# Design review: a nanobody against a DUF2807 protein

The target is a DUF2807 domain-containing protein from Flavobacteriales.

Target sequence (possibly a single domain): MKTFCIITIFSLSLFSCAQETVRGNGNRITENRTINSNFNEVESAGAFDVIINEGPQNGKIKLEGDSNVLDKIEIELEGNTLVLRQKQGYNFFTNPGKVTITFQAKNLRSIGLSGSGTIIAHGTQTVEDFTVALSGSGDIDAKVSARNITSALSGSGNINLEGNSTTFKAGISGSGDIGGYDLKTKNADIGISGSGNVKITANGDLTGAIGGSGDIYYKGNPSKVNVTSGGSGDIIDAN

Starting nanobody, numbered sequentially rather than by an antibody scheme: EVQLVESGGGVVQPGGSLRLSCVASRINISGNIMAWYRQTPGNQRDWLATILGEDITFYADSVKGRFTVSRDNAKNTVYLQMNSLRPEDTALYYCRDYSYIYWGQGTLVTVSS

Computed backbone of the complex, before any changes:
């Protein structure tokens, strides 16, 4: 372990532990890991490019990257959640080499991303309730068929969605973007705090609140539009 | 280590109220997407509520109108106010930080006469 913690005898002050920087060694490899159970939720924390191909789970996770970087990546099951993250005590040097993590799944009910990586989920996630969350500057792409979709974004990344729902809930804190006109919902409930944007196709009730300069763009023929803005943001008919 | 610690659970009669707390340590939850989940034996965790920013909140249909999520960033704490409790609300309640943080151990809520 290369983490240093300094404890001063005469005080209760704690210094933060130094993290070891991992510089990619240029030895790009493909590594396969095995997991023992199925999952229906995925959570990625790091600068990883995650590719989820549509298909039955087979317990195999493929990693591509510099060998010494891959050694510091954890892949774990926490209940029904597949968690992809870097080991505690390490920082990756972001300029060498890309980390790609590839596996099969279908009908995920939750996708979460923290950091600057990406998650691309191929195929339509057909579930009753779907949640997607992005904290940071990364990107999530997914196609979803659900009764309820809840989408939350903190930061400057993008959540790109297509498919259909009865109810779509979207919240942005920051300057990132959620949605797409290829996501067709009946009802939408949208909150924006900051300068990010939401795009949606809605054909029932469209409600929302904007607390900054971000915009809500809609297509479709909503039967009711009730959006309040406390700032300079607008609701825009983009038909 | 990074920890989320839930508290405030207990035994309450139907129609009663409880307020759960989730205190974070070694991370700053200000601005983070925070959520509450619950779990009954033999089932996976079910999403209940999400809070984002100061006032952006979402609720599962089963708890909308009865539960309120809130946060106090100065105390690094998220709350779940639970009103009009029913026997089916009996569960182990967890909070979650979507900024890639661990689950806590949960706090037990029992609603029984």

All structures and binding outcomes here are computed predictions, with no affinity measurements behind them.

## Step 1: Y59→I

Binder Y59, in CDR2, makes a backbone hydrogen bond to target K169. The predicted call on Y59→I is better binding, and the variant becomes the current lead.

I59 only grazes K169, and the hydrogen bond is gone. The tyrosine ring appears dispensable, but the contacts do not explain the gain.

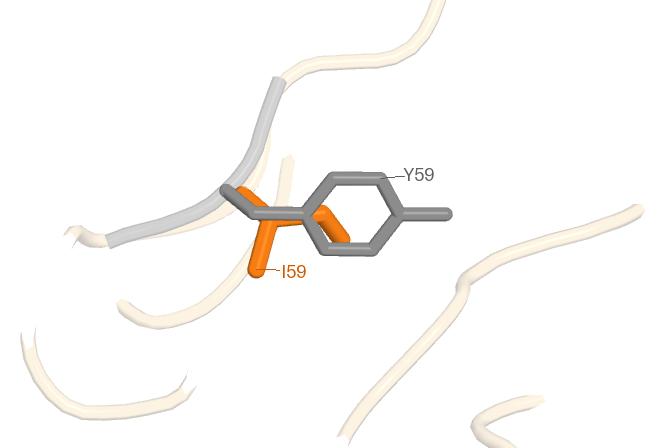
Y59→I, with the old side chain gray and the new one orange; target residues, blue in these close-ups, are too distant to appear here. Dashes in these pictures mark polar contacts in a single prediction; a bond that most other predictions lack is treated as absent in the text.

## Step 2: Y98→D

Binder Y98, in CDR3, rests against target A133. Binding of the Y98→D variant is predicted to be far weaker than the current lead's, so the swap is dropped.

D98 finds no steady partner, and binder I56 loses touch with target I192. An alanine offers a small nonpolar surface that a ring can cover. Aspartate probably covers it poorly, and would have to shed water with no positive charge to compensate.

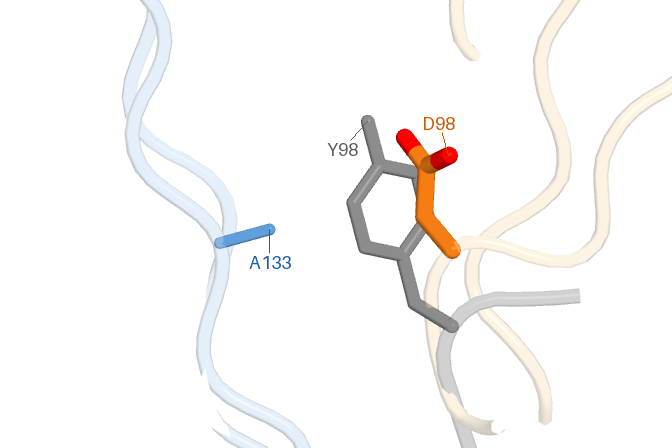
Y98→D beside target A133.

## Step 3: L52→T

Binder L52, in CDR2, lies across target strand residues A152, G171 and I172. With L52→T applied, predicted binding is greatly reduced, and leucine stays.

The variant has no reliable modelled pose, so its contacts cannot be read. Alanine and glycine leave a low patch on the target, and threonine is plausibly too short and polar to fill it.

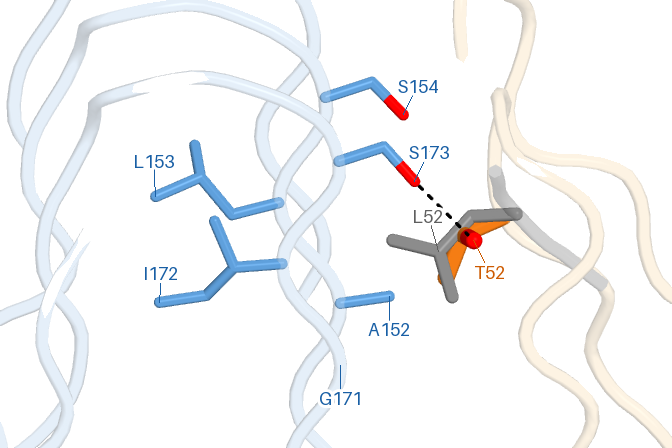
L52→T with target residues A152 to S154 and G171 to I172 and S173.

## Step 4: L52→S

The same binder leucine, covering target A152, G171 and I172, changes to serine. For the L52→S variant, we'd expect much weaker binding than the current lead's, and it is set aside.

Again the complex cannot be placed with confidence. Serine has even less nonpolar surface than threonine, which supports the inference that this patch needs a sizeable hydrophobic side chain.

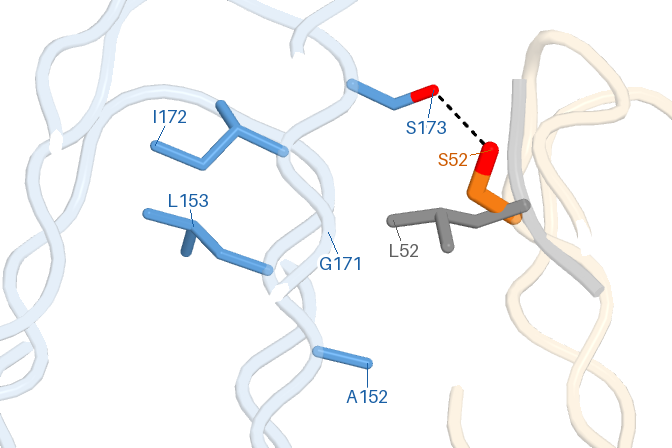
L52→S near target A152, L153, G171, I172 and S173.

## Step 5: I56→V + Y98→N

Binder I56, in CDR2, contacts target G191 and I192, while binder Y98 covers target A133. The bottom line on I56→V + Y98→N is far poorer predicted binding, and neither swap is kept.

V56, a carbon shorter, still meets G191 but not I192. N98 only brushes target A133 and S135. Binder F58 trades target T150 for D189, and binder R96 no longer lies snugly against target E43. Both swaps remove nonpolar surface and their effects cannot be separated, though a cost from losing the ring at 98 would agree with step 2.

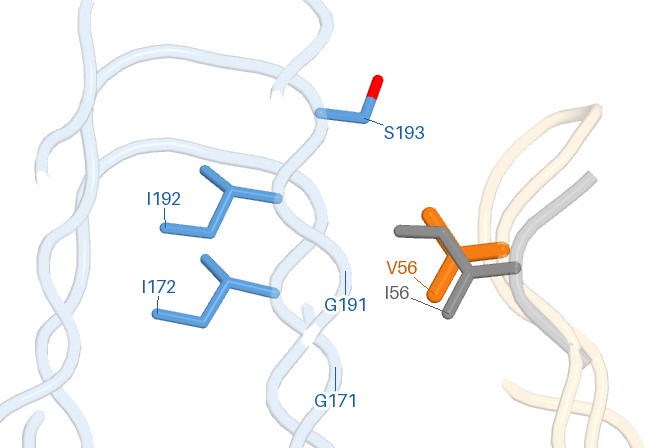
I56→V near target G171, I172, G191, I192 and S193.

## Step 6: L52→M

Methionine replaces binder L52 over target A152, G171 and I172. Once L52→M is in the sequence, affinity is expected to be lower, so the current lead stands.

M52 keeps those contacts and extends to target L153 and S173, while binder Y102 gains a hydrogen bond to target Q88. The wider reach does not pay. Being hydrophobic may explain why methionine costs less than threonine or serine, but its flexible, unbranched chain may be harder to fix in place than leucine's.

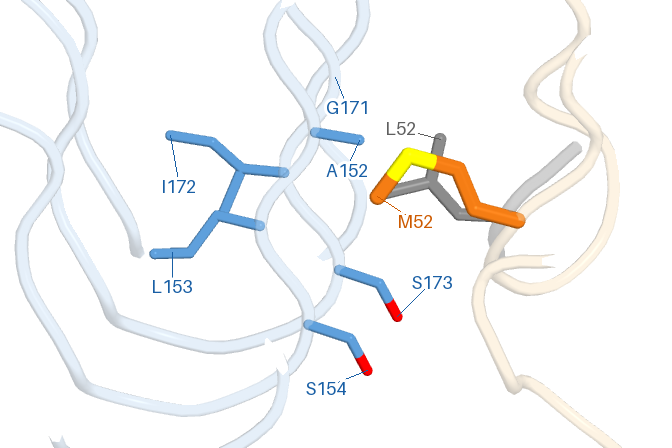
L52→M with target residues A152 to S154 and G171 to S173.

## Step 7: R26→W + R96→E

Binder R26, in CDR1, has only marginal contact with target F15. Binder R96, in CDR3, lies against target E43 and forms a salt bridge with it. The computed call on R26→W + R96→E is far worse binding, and both swaps are discarded.

No dependable pose emerges. The charge reversal is the likelier cause, since it would turn attraction to E43 into repulsion. Neither swap is tested alone, however, so the tryptophan may share the blame.

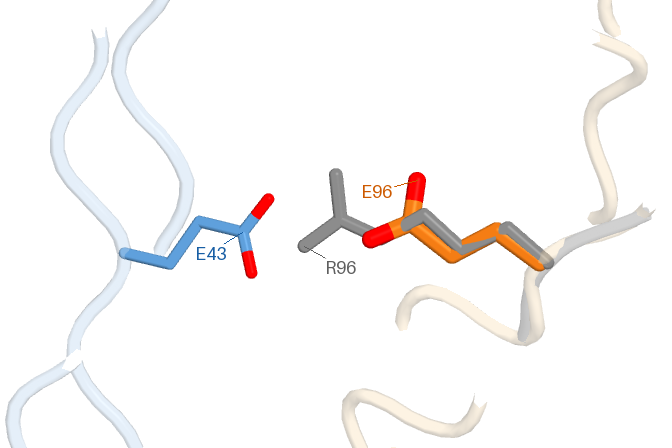
R96→E near target E43, with the variant laid onto the earlier design's pose.

## Step 8: Y100→T

Binder Y100, in CDR3, just skims target S114. The Y100→T variant is predicted to bind on par with the current lead, which keeps its tyrosine.

T100 is equally peripheral. Binder Y102 gains a hydrogen bond to target Q88, binder S99 loses its bond to target S135, and binder I101 slips away from target S44 and S114. The ring at 100 seems to contribute little directly, and the neighboring changes may offset one another.

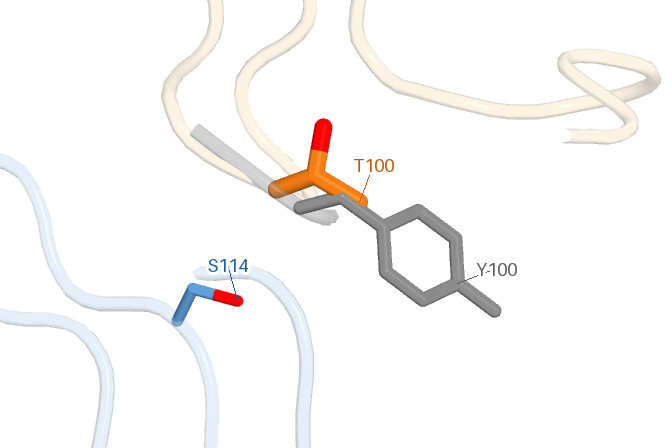
Y100→T beside target S114.

## Step 9: L52→I + I101→H

Binder L52 contacts target A152, G171 and I172. Binder I101, in CDR3, sits against target E43, S44, A45 and S114. With L52→I + I101→H applied, predicted binding is enhanced, and this variant becomes the current lead.

I52 holds A152 and G171 but gives up I172. H101 hydrogen-bonds to E43 and S114, nestles against both as well as A45 and L113, and makes a backbone hydrogen bond to target R85. Binder R96 gains a salt bridge to target E41 while fitting less closely against E43. Binder F58 moves from target T150 to D189, and binder Q44 loosens from target N80.

Histidine can donate and accept hydrogen bonds, which plausibly suits this polar site, while isoleucine keeps position 52 branched and hydrophobic. This step alone cannot divide the credit.

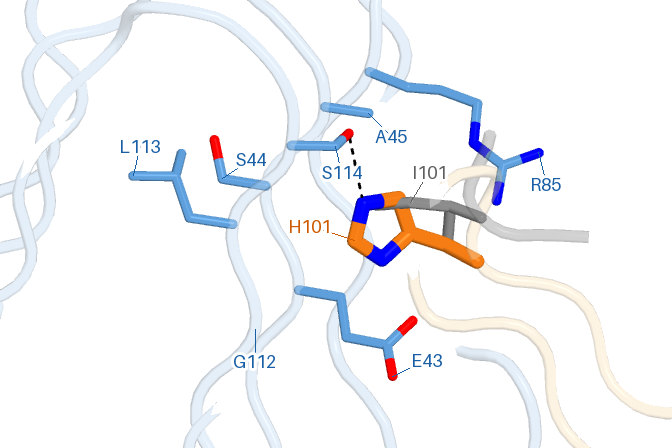
I101→H among target E43, S44, A45, R85, G112, L113 and S114.

## Step 10: I33→T

Binder I33, in CDR1, spans target A133, A152, L153 and S154. For the I33→T variant, we'd expect binding about equal to the current lead's, and isoleucine is retained.

T33 keeps only A152, and binder H101 picks up target G112. So much lost contact at no apparent cost suggests that the broad footprint of I33 is not essential. Threonine shares isoleucine's branch next to the backbone, which may preserve the local shape.

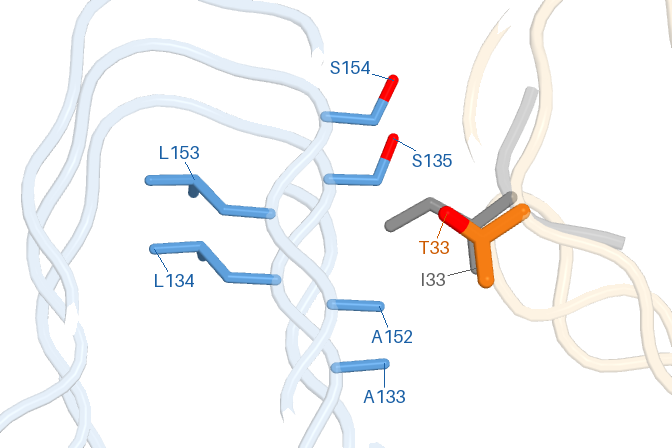
I33→T with target residues A133 to S135 and A152 to S154.

## Step 11: I33→L + S99→D

Binder I33 touches target A133, A152, L153 and S154. Binder S99, in CDR3, makes a backbone hydrogen bond to target S114 and also bonds to S135. The bottom line on I33→L + S99→D is poorer predicted binding, so the pair is not carried forward.

L33 loses A133. D99 stays bonded to S135 and presses against it, but loses S114. Binder R96 drops its salt bridge to target E41, and binder H101 lets go of target R85 and L113. Added contacts from binder Q44, W47 and I52, to target N80, T131 and S173 respectively, do not make up the difference. Aspartate may unsettle CDR3, or leucine's different branching may shift the fit; the two are not separated.

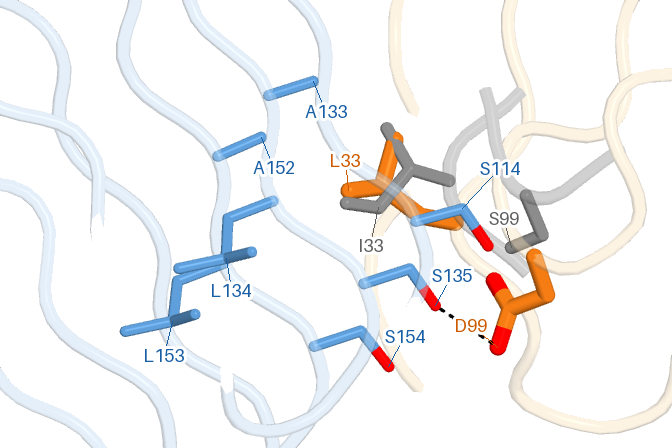
I33→L + S99→D near target S114, A133 to S135 and A152 to S154.

## Step 12: H101→R

Binder H101 hydrogen-bonds to target E43, S114 and R85, and also contacts A45 and L113. Once H101→R is in the sequence, modelled affinity is much lower, and histidine stays.

R101 loses that network and brings its positive charge close to R85. Binder R96 also loses its salt bridge to target E41, and binder S99 its backbone bond to S114. Although acidic E43 is nearby, repulsion from R85 and arginine's length probably dominate.

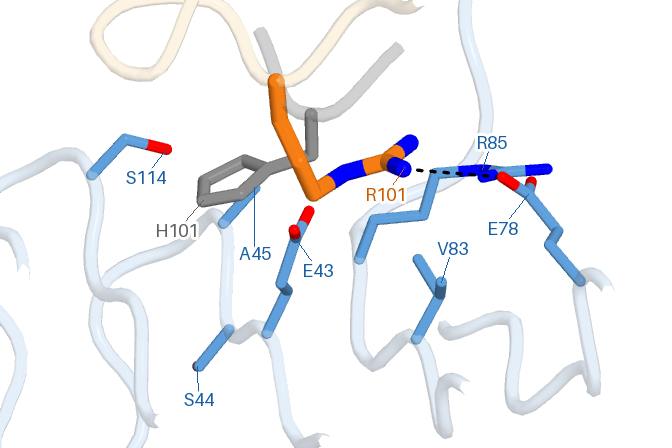
H101→R among target E43, S44, A45, E78, V83, R85 and S114.

## Step 13: H101→I

Binder H101, bonded to target E43, S114 and R85, reverts to isoleucine while I52 remains. The predicted call on H101→I is worse binding, so the current lead is unchanged.

I101 still rests against target E43, A45 and S114, but forms none of the hydrogen bonds. This reversal isolates a benefit from histidine, most likely through its polar contacts. It does not show whether L52→I helps on its own.

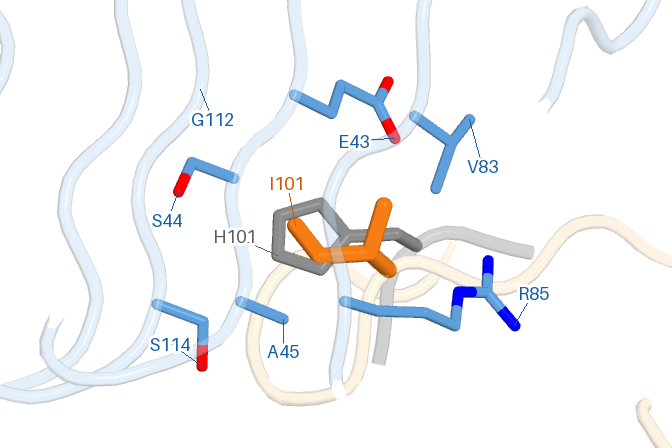
H101→I among target E43, S44, A45, V83, R85, G112 and S114.

## Step 14: Y98→F

Binder Y98, lying against target A133, loses its hydroxyl group. The Y98→F variant is predicted to bind more strongly than the current lead and takes its place.

F98 covers target T131 as well as A133, and binder Y100 gains a backbone hydrogen bond to target R85. Together with the aspartate and asparagine variants, this suggests that the nonpolar ring is the useful part. Without the hydroxyl, it may settle more closely onto the target.

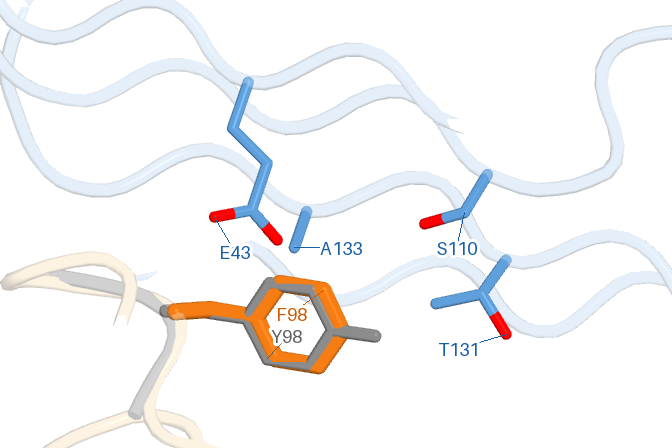
Y98→F near target E43, S110, T131 and A133.

## The resulting design

The best design overall comes from step 14 and carries L52→I + Y59→I + Y98→F + I101→H. It is predicted to bind far better than the starting nanobody, with a confidently modelled interface.

Final sequence: EVQLVESGGGVVQPGGSLRLSCVASRINISGNIMAWYRQTPGNQRDWLATIIGEDITFIADSVKGRFTVSRDNAKNTVYLQMNSLRPEDTALYYCRDFSYHYWGQGTLVTVSS

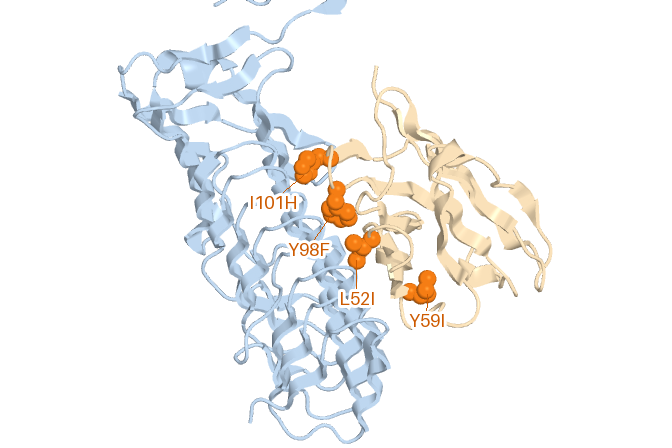
The whole final complex, with the target pale blue, the binder pale orange and the side chains that differ from the start as orange spheres.

## What this target wants from a binder

The predictions favor nonpolar side chains over the target's strands, where many residues are small. Binder position 52 does best with leucine or isoleucine over target A152 and G171, and position 98 with phenylalanine over T131 and A133. Binder I56 and F58 extend this cover to target G191, I192 and K169 to G171, though neither is tested alone.

At the polar part of the site, the predictions favor histidine at binder 101, bonding to target E43 and S114. They also support keeping binder R96, paired with target E41 and E43, and binder S99, bonded to target S114 and S135, although both are changed only in double swaps. Binder framework residues Q44 and R45 hold target loop residue R109, and binder W47 meets target T150 and K169, but their importance is untested. Binder positions 33 and 100 tolerate threonine, and isoleucine is favored at 59 for no evident reason.

The choices predicted to weaken binding are small polar residues at 52 or 98, methionine at 52, and arginine or isoleucine at 101. An acidic residue at 96, facing the target's glutamates, is also best avoided.